Biochemist: What can a binder do with an isoleucine that sits in a loop of its target, close to a strand carrying two tyrosines? The target is RPABC3, a subunit shared by RNA polymerases I, II and III, here from Tritrichomonadida. The structures and the outcomes alike come from a computer model's judgement of the interface, not from measurement, and whether any of these designs really binds is unknown.
Target sequence: MSELFSDTFTVTVIDRDGQQFDNVQRIEAENPNGDSKLILDINTQIYPMRLNMVFSLVLTSQISAEAPNNNQHWHPNQLKNSIATKYEYVMYGKVYRYEEESAHHKATVYISYGGLLMSLHGEQHALSLIPGSRNVYLLMREIKS
Starting minibinder, 74 residues: MTRFEELKELAKKFLEENRDLYDDPDNEAEDWLFALDADGGAPVVVIYKNGKEKQIYIKDYKGEYAEKIKELLR

The predicted pose of the binder on its target:
Amino acid sequence: MSELFSDTFTVTVIDRDGQQFDNVQRIEAENPNGDSKLILDINTQIYPMRLNMVFSLVLTSQISAEAPNNNQHWHPNQLKNSIATKYEYVMYGKVYRYEEESAHHKATVYISYGGLLMSLHGEQHALSLIPGSRNVYLLMREIKS
Amino acid sequence: MTRFEELKELAKKFLEENRDLYDDPDNEAEDWLFALDADGGAPVVVIYKNGKEKQIYIKDYKGEYAEKIKELLR
């Protein structure tokens, strides 16, 4: 219902043209097949990233629950597998541009997280659910091999 | 520990001190999330119930943990 995109990325470049803003890194990352390419601004004081870091990236339109027992009172410390515990970095942003390259079945989506920018380039069918949402959550977690 | 993890722990304590936000008949939550909102990275706690979200903006609160979150983001 809420998941719009999910993939794994490896950081390949950090600050290609030099750091342009204090406390912000611009990372470039690719998925394993190389058919998705991510450019993302990250606040380095909040969530530092590094070259060759492997991470999961999920875009959702709203949070989703792994439902607890229906008759139990919820408490922040009692939920097993809560979305709050699964992800190490969460931003809430707005989709502001979507471009298609129909001849090559590619697309690029552009999302702003309060001025921290993201572009995601990839297969049109992989990105097709994103433009239907005005607001999205970005959820990230490092994958340790 | 990243600063995001520190913020998340403070947000959990913020919720524990403000149980009426998630533990009453109209706001009984199924899950929660801490996020930095699109508006300048504003700290927000999101409560999820029956496919609906309730967004709680930390800037509207003055308690100990709300203030610690604001300080850590300064």

Structural biologist: That isoleucine is the target's Ile46. In the starting model, Arg3 and Phe4 on the binder's first helix lie against it, as does Leu36 on the binder's first strand. The backbone of Leu36 also pairs with the target's Val90 and Tyr92. Nearby, the binder's Leu33 rests on the target's Ile63 and Tyr137. Each design below changes the best design so far, and its mutations are kept only if the prediction improves.

Biochemist: Take the binder's third strand first. Could glutamine 55 to arginine give the binder a tighter hold on the target?

Structural biologist: Yes, a clearly tighter hold is predicted, so Arg55 is carried forward. Gln55 hydrogen-bonds to the target's Tyr137. Arg55 keeps that bond, adds one to the target's Tyr92 and lies against that residue too. The likely reason is reach: arginine is longer, and can engage two tyrosines at once.

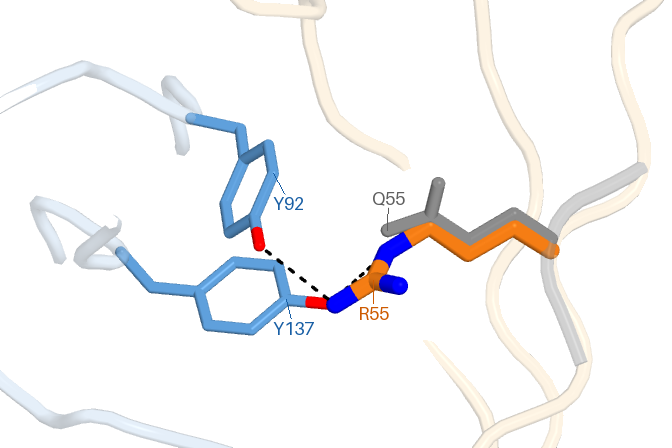
Close-up of glutamine 55 to arginine, with the old side chain gray, the new one orange, and the target's Tyr92 and Tyr137 blue. These views use one predicted model apiece and draw its polar contacts as dashes; the description keeps to bonds found in a majority of the models.

Biochemist: Now a pair, one on the first helix and one on the first strand. Is leucine 15 to phenylalanine, with leucine 36 to isoleucine, a gain-of-affinity change?

Structural biologist: No, predicted affinity falls a long way, and the best design so far stands. Leu15 sits on the target's Pro76, while Leu36 covers Ile46 and pairs through its backbone with Val90 and Tyr92. With both mutations the model finds no placement worth trusting, so the new contacts can't be read. Nor can the loss be pinned on either mutation.

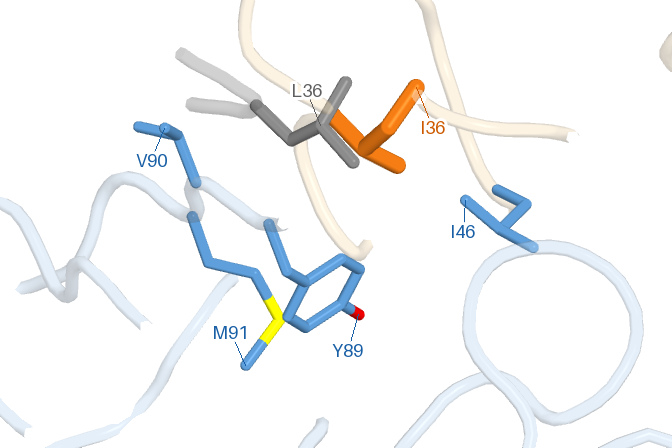
Close-up of leucine 36 to isoleucine, with the target's Ile46, Tyr89, Val90 and Met91.

Biochemist: At the start of the first strand, does the glutamate 30 to tyrosine variant enhance binding of the binder to the target?

Structural biologist: No, it is predicted to reduce binding, plainly though not drastically, and Glu30 stays. Glu30 only grazes the target, near Trp74 and Leu79. Tyr30 rests on the target's Asn77, and its backbone pairs with Lys80. Around it, the binder's Leu15 and Tyr22 leave Pro76 for Leu79. The new residue gains contacts, so the contacts alone don't explain the loss.

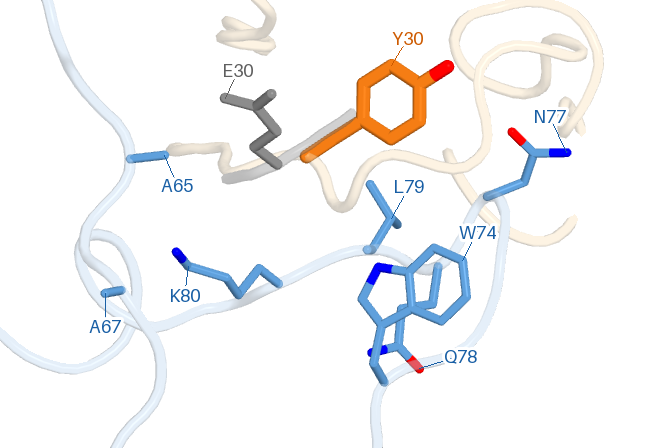
Close-up of glutamate 30 to tyrosine, with the target's Trp74, Asn77, Leu79 and Lys80 among the residues drawn.

Biochemist: With lysine 8 to asparagine, glutamate 30 to phenylalanine and leucine 33 to serine together, is binding to the target tightened or loosened?

Structural biologist: Loosened, and by a wide margin, in the prediction; none of the three is kept. Lys8 hydrogen-bonds to the backbone of the target's Ala84 and Tyr87, whereas Asn8 bonds to Asn81. Phe30 gains Leu79. Ser33 still meets Ile63 and Ile83 but loses Val90, and the whole binder shifts. Serine is small and polar, probably a poor filler among those greasy residues, though its share of the loss isn't isolated.

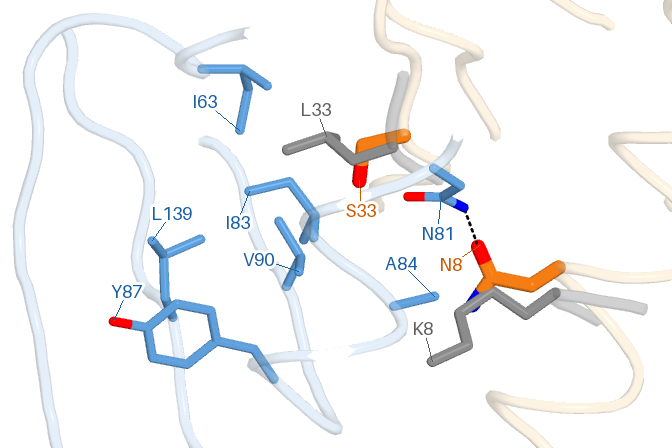
Close-up of leucine 33 to serine and lysine 8 to asparagine, with the target's Ile63, Asn81, Ile83, Tyr87 and Val90 among the residues drawn.

Biochemist: Back on the helix, say what arginine 3 to tryptophan, with lysine 12 to arginine, does to the interaction with the target.

Structural biologist: It loosens the interaction greatly, by prediction, and the best design so far is unchanged. Arg3 lies on the target's Ile46. Trp3 covers Ile46 and Gln45, and Arg12 reaches Pro76 and Asn77, which Lys12 hardly did. Yet the binder's Leu36 comes off Ile46 and its Ala38 off Tyr92. Perhaps the bulky tryptophan crowds Leu36, but the two mutations can't be separated.

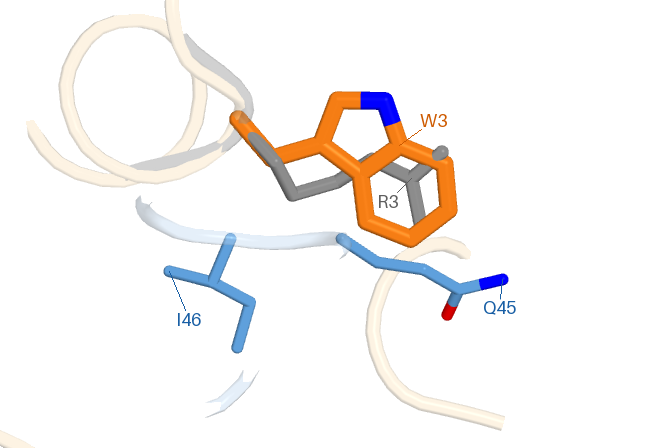
Close-up of arginine 3 to tryptophan, with the target's Gln45 and Ile46.

Biochemist: I would be grateful to learn whether the variant with aspartate 31 to tyrosine and proline 43 to isoleucine is expected to keep, gain or lose binding to the target.

Structural biologist: Likely to gain binding, by a clear step, so both mutations are carried forward. Asp31 hydrogen-bonds to the target's Ser82 and to the backbone of Ile83. Tyr31 bonds instead to the backbone of Ile63 and spreads over Ile63, Ser64, Ala65, Lys80 and Ser82. Ile43 rests on Tyr92, where Pro43 had no steady contact. The binder also shifts, and the backbone of Glu30 now pairs with Lys80. Tyrosine's larger surface probably helps, but the credit is shared.

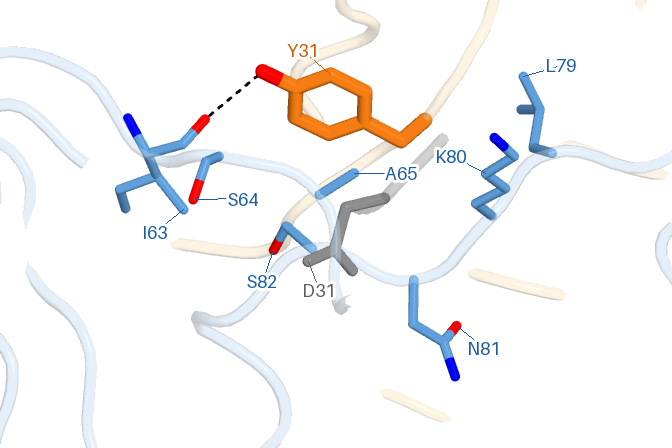
Close-up of aspartate 31 to tyrosine, with the target's Ile63, Ser64, Ala65, Leu79, Lys80, Asn81 and Ser82.

Biochemist: In the loop just before that strand, could glutamate 28 to aspartate with alanine 29 to glycine give the binder a tighter hold on the target?

Structural biologist: No, a far looser hold is predicted, and both residues stay as they were. Glu28 has no steady contact with the target and Ala29 only brushes Leu79, so lost contacts don't explain the fall. The model no longer places the binder reliably. Glycine makes a chain more flexible, which may contribute.

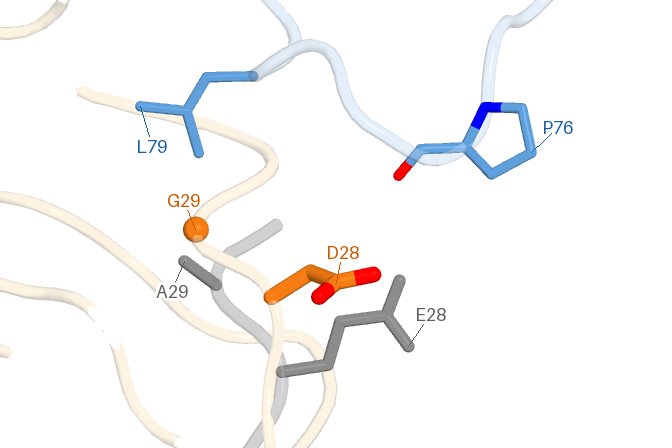
Close-up of alanine 29 to glycine and glutamate 28 to aspartate, laid onto the earlier design's pose, with the target's Pro76 and Leu79.

Biochemist: Is leucine 36 to arginine, with aspartate 39 to glycine, a gain-of-affinity change?

Structural biologist: No, it sharply reduces predicted affinity, and the best design so far stays. Leu36 covers the target's Ile46, and Asp39 sits against Gly114 with its backbone paired there. The variant has no dependable pose. A charged arginine is probably unwelcome beside Ile46, though the glycine may also matter.

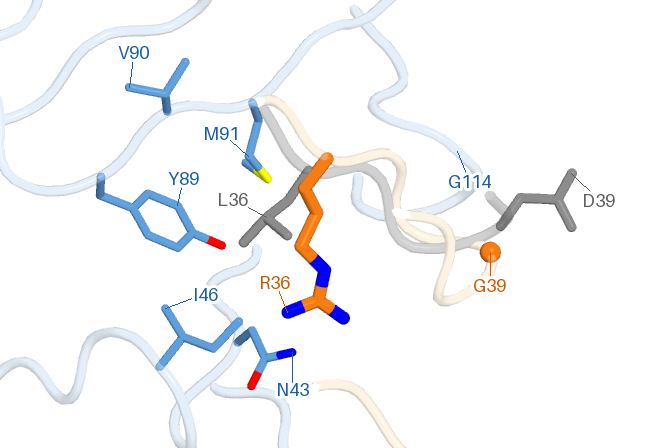
Close-up of leucine 36 to arginine and aspartate 39 to glycine, with the target's Ile46, Tyr89, Val90, Met91 and Gly114 among the residues drawn.

Biochemist: Does the variant with phenylalanine 4 to tyrosine, alanine 29 to proline and arginine 74 to lysine enhance binding of the binder to the target?

Structural biologist: Yes, it is predicted to enhance binding clearly, and all three mutations are carried forward. Phe4 packs against the target's Ile46, Glu88, Tyr89 and Val90. Tyr4 keeps all four, adds a hydrogen bond to the backbone of Val90, and pairs through its own backbone with Ile46. Pro29 and Lys74 touch the target as lightly as their predecessors. The contacts hint that tyrosine's hydroxyl helps, but no variant isolates it.

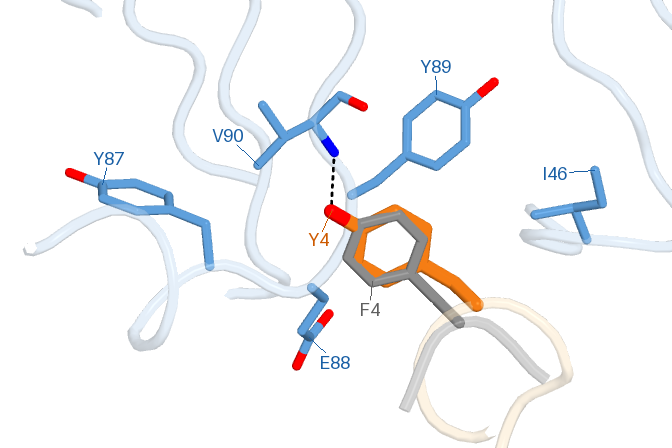
Close-up of phenylalanine 4 to tyrosine, with the target's Ile46, Tyr87, Glu88, Tyr89 and Val90.

Biochemist: With tyrosine 31 returned to aspartate and leucine 33 to phenylalanine, is binding to the target tightened or loosened?

Structural biologist: Loosened, and heavily, in the prediction, so Tyr31 and Leu33 remain. Asp31 gives up Ile63, Ser64 and Ala65 on the target, keeping Lys80 and hydrogen bonds around Asn81 and Ser82. Phe33 holds Ile63 and Tyr137 and adds Ile83 and Val90. The binder shifts, and its Trp32 loses hydrogen bonds to Asn81 and Ser82. Aspartate's smaller surface is a plausible cause, not an isolated one.

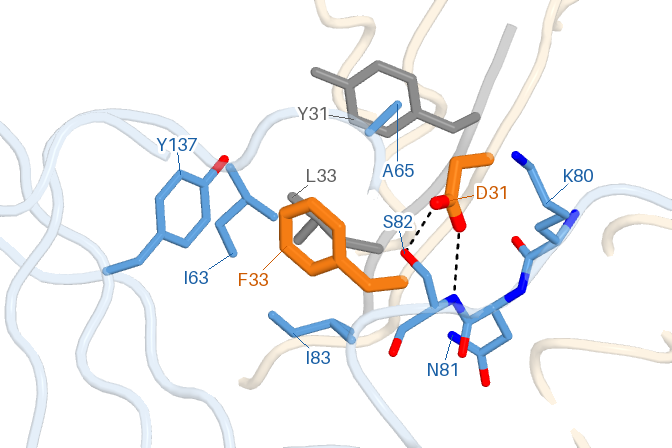
Close-up of tyrosine 31 to aspartate and leucine 33 to phenylalanine, with the target's Ile63, Ala65, Lys80, Ser82, Ile83 and Tyr137 among the residues drawn.

Biochemist: Say what glutamate 30 to isoleucine, phenylalanine 34 to valine and glutamate 53 to tryptophan do to the interaction with the target.

Structural biologist: Together they are predicted to loosen it severely, and none is kept. In the best design so far, Glu30 forms a salt bridge with the target's Lys80. Phe34 just reaches Val90, and Glu53 skims Gln62 and Tyr137. The variant has no pose to rely on. Uncharged isoleucine cannot make that salt bridge, which may be part of the loss.

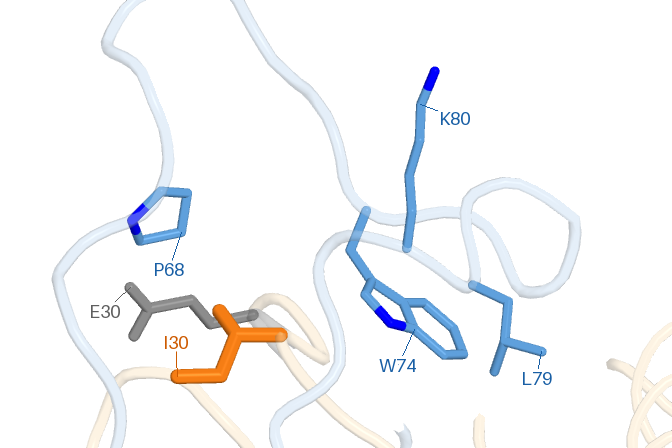
Close-up of glutamate 30 to isoleucine, with the target's Pro68, Trp74, Leu79 and Lys80.

Biochemist: I would be grateful to learn whether the variant with glutamate 30 to glutamine and alanine 38 to serine is expected to keep, gain or lose binding to the target.

Structural biologist: Likely to lose a great deal of binding, so the best design so far holds its place. Gln30 keeps the backbone pairing with the target's Lys80 but, being uncharged, not the salt bridge. Ser38 stays on Gly114 but loses Leu116 and the backbone pairing with Tyr113. Tyr31 also drops its hydrogen bond to Ile63. Losing the charge may matter, but the two mutations are tangled together.

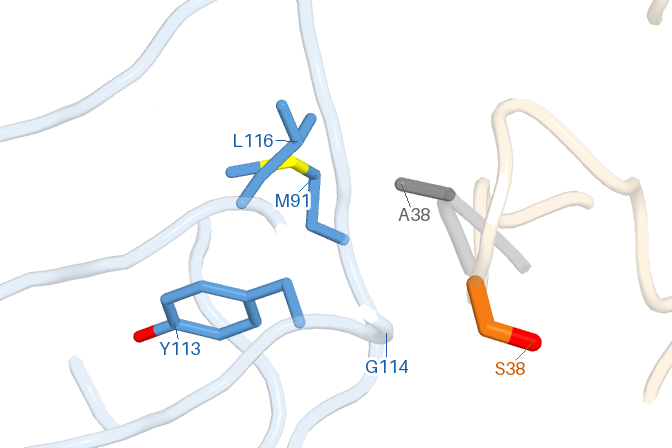
Close-up of alanine 38 to serine, with the target's Met91, Tyr113, Gly114 and Leu116.

Biochemist: Could tyrosine 4 to aspartate, leucine 33 to asparagine and arginine 55 to histidine give the binder a tighter hold on the target?

Structural biologist: No, a much looser hold is predicted, and all three are dropped. Tyr4 covers the target's Ile46 and Val90, Leu33 covers Ile63 and Tyr137, and Arg55 lies on Tyr92. The model can't place the variant with confidence. Aspartate and asparagine probably suit those greasy surfaces badly, though no single mutation can be blamed.

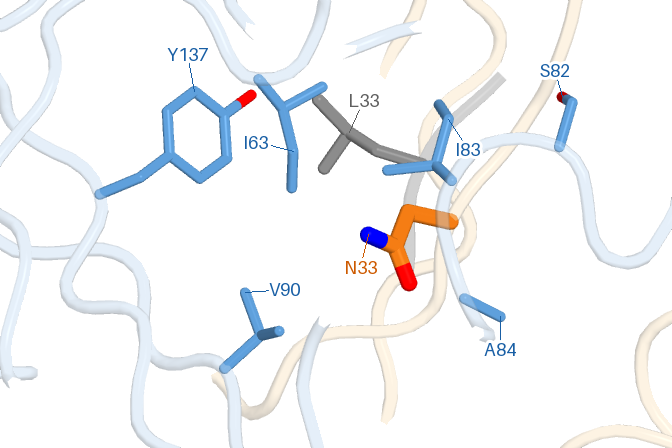
Close-up of leucine 33 to asparagine, with the target's Ile63, Ser82, Ile83, Val90 and Tyr137 among the residues drawn.

Biochemist: Is leucine 7 to methionine, with leucine 33 to isoleucine, a gain-of-affinity change?

Structural biologist: No, predicted affinity drops far, and both leucines stay. Met7 still rests on the target's Ile46, and Ile33 still rests on Ile63 and Tyr137. Nearby, the binder's Ala35 loses Tyr137 while Leu36 gains Tyr89. Such small changes don't account for so large a fall.

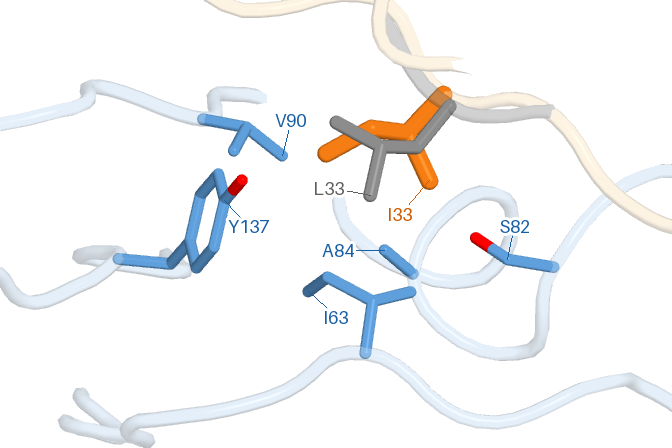
Close-up of leucine 33 to isoleucine, with the target's Ile63, Ser82, Ala84, Val90 and Tyr137.

Biochemist: Taken alone, does the leucine 33 to phenylalanine variant enhance binding of the binder to the target?

Structural biologist: No, predicted binding is about the same, so Leu33 is retained. Phe33 keeps the target's Ile63 and Tyr137 and adds Ser82. Elsewhere, the binder's Leu7 comes off Ile46 and Leu15 gains Leu79. Both side chains are large and greasy, which probably explains the tolerance. It also suggests that the earlier loss with Asp31 and Phe33 owes more to Asp31.

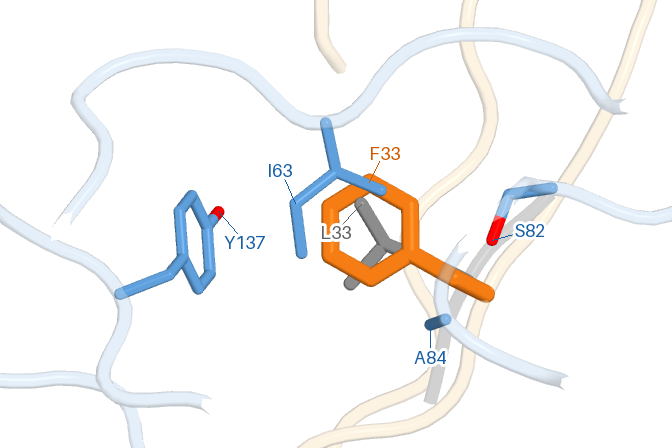
Close-up of leucine 33 to phenylalanine, with the target's Ile63, Ser82, Ala84 and Tyr137.

Biochemist: With glutamate 30 to aspartate and alanine 35 to histidine, is binding to the target tightened or loosened?

Structural biologist: Loosened, and by a large amount, on the model's reckoning; neither is kept. Asp30 loses both links to the target's Lys80, its backbone bonding to Trp74 instead. Ala35 packs against Val90 and Tyr137, but His35 merely skims its surroundings. The binder shifts, and Arg3 leaves Ile46. Histidine may be too big for alanine's place, though the pair isn't separated.

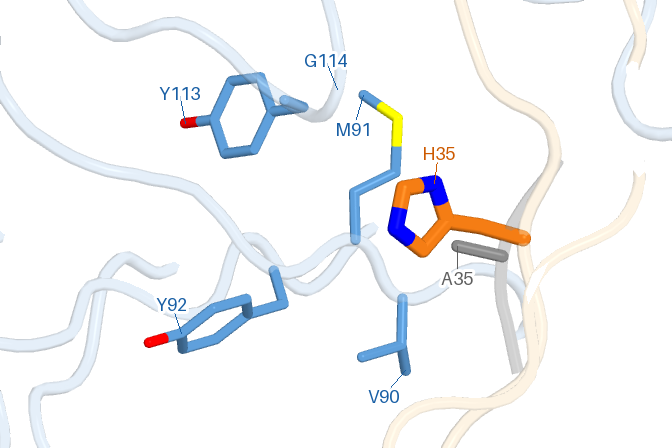
Close-up of alanine 35 to histidine, with the old binder laid onto the new pose and the target's Val90, Met91, Tyr92, Tyr113 and Gly114.

Biochemist: Say what alanine 35 to leucine, with leucine 36 to valine, does to the interaction with the target.

Structural biologist: It is predicted to loosen the interaction drastically, and the best design so far survives. Ala35 touches the target's Val90 and Tyr137; Leu36 covers Ile46 and Met91. No convincing pose emerges for the variant. One residue grows and its neighbour shrinks, so a poor fit is plausible, from either or both.

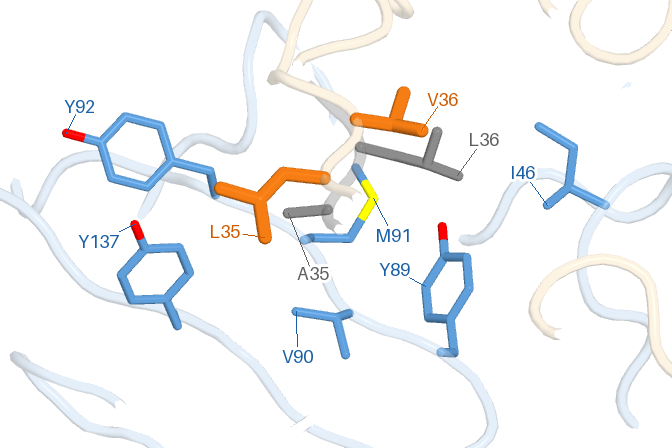
Close-up of leucine 36 to valine and alanine 35 to leucine, laid onto the earlier design's pose, with the target's Ile46, Val90, Met91, Tyr92 and Tyr137 among the residues drawn.

Biochemist: I would be grateful to learn whether the glutamate 53 to arginine variant is expected to keep, gain or lose binding to the target.

Structural biologist: Likely to lose binding, and heavily, so Glu53 stays. Glu53 makes only glancing contact with the target's Gln62 and Tyr137; Arg53 does the same with Ser61 and Gln62. The binder's Ala38 loses its backbone pairing with Tyr113. The mutation stands alone, so the predicted loss is its own, but the contacts don't explain the size.

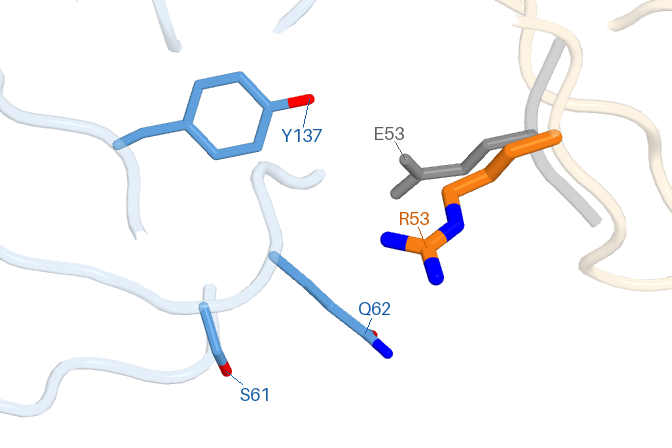
Close-up of glutamate 53 to arginine, with the target's Ser61, Gln62 and Tyr137.

Biochemist: Could lysine 8 to phenylalanine with arginine 55 to leucine give the binder a tighter hold on the target?

Structural biologist: No, the predicted hold is far looser, and Lys8 and Arg55 stay. Lys8 hydrogen-bonds to the backbone of the target's Thr85, and Arg55 lies on Tyr92. The variant yields no pose to lean on. Neither new side chain can hydrogen-bond, which may hurt at both places, but their shares are unknown.

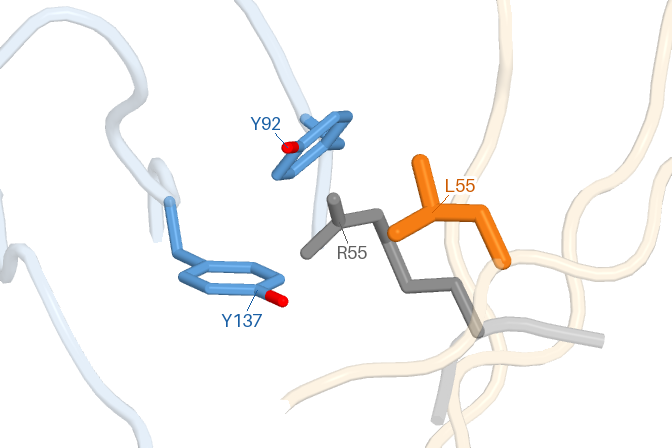
Close-up of arginine 55 to leucine, with the target's Tyr92 and Tyr137.

Biochemist: Which design is the overall best, then?

Structural biologist: The one completed by Tyr4, Pro29 and Lys74, which also carries Tyr31, Ile43 and Arg55. It is predicted to bind far better than the starting design.
Final binder sequence: MTRYEELKELAKKFLEENRDLYDDPDNEPEYWLFALDADGGAIVVVIYKNGKEKRIYIKDYKGEYAEKIKELLK

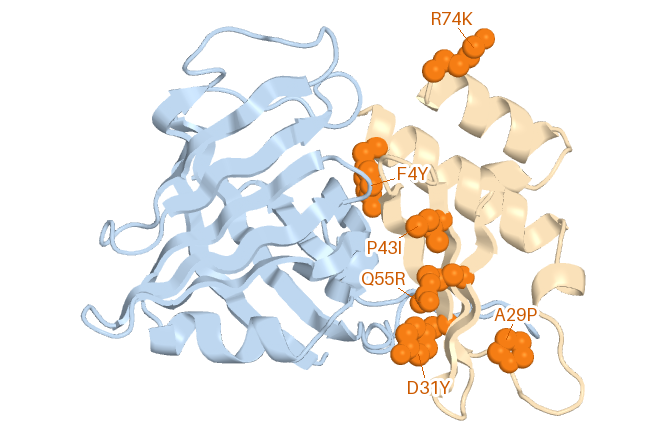
The whole final complex, with the target pale blue, the binder pale orange, and the side chains that differ from the start shown as orange spheres.

Biochemist: What does this target want from a binder?

Structural biologist: The predictions favor a greasy core edged with well-placed polar groups. Around the target's Ile46 and Val90, they favor tyrosine at binder position 4 and leucine at 36; isoleucine, valine and arginine at 36 all appear in losing combinations. Against Ile63 and Tyr137, position 33 takes leucine or phenylalanine about equally, while serine and asparagine appear only in heavy losses. Position 35 seems to want small alanine.

At the edges, the predictions favor tyrosine at 31, across Ile63 to Ala65 and Lys80, and arginine at 55 with isoleucine at 43, beside Tyr92. Glutamate at 30 can pair with Lys80, and no replacement tried there does better. Lysine at 8 is worth keeping for its hydrogen bond to the target's backbone, and glutamate at 53 even though its contacts are slight.

What to avoid is polar or charged residues in the greasy core, bulk at 35, and a reversed charge at 53. Arg55 and Glu53 have the clearest support, since each was compared alone. Much of the rest comes from mutations made together, and remains a lead rather than a rule.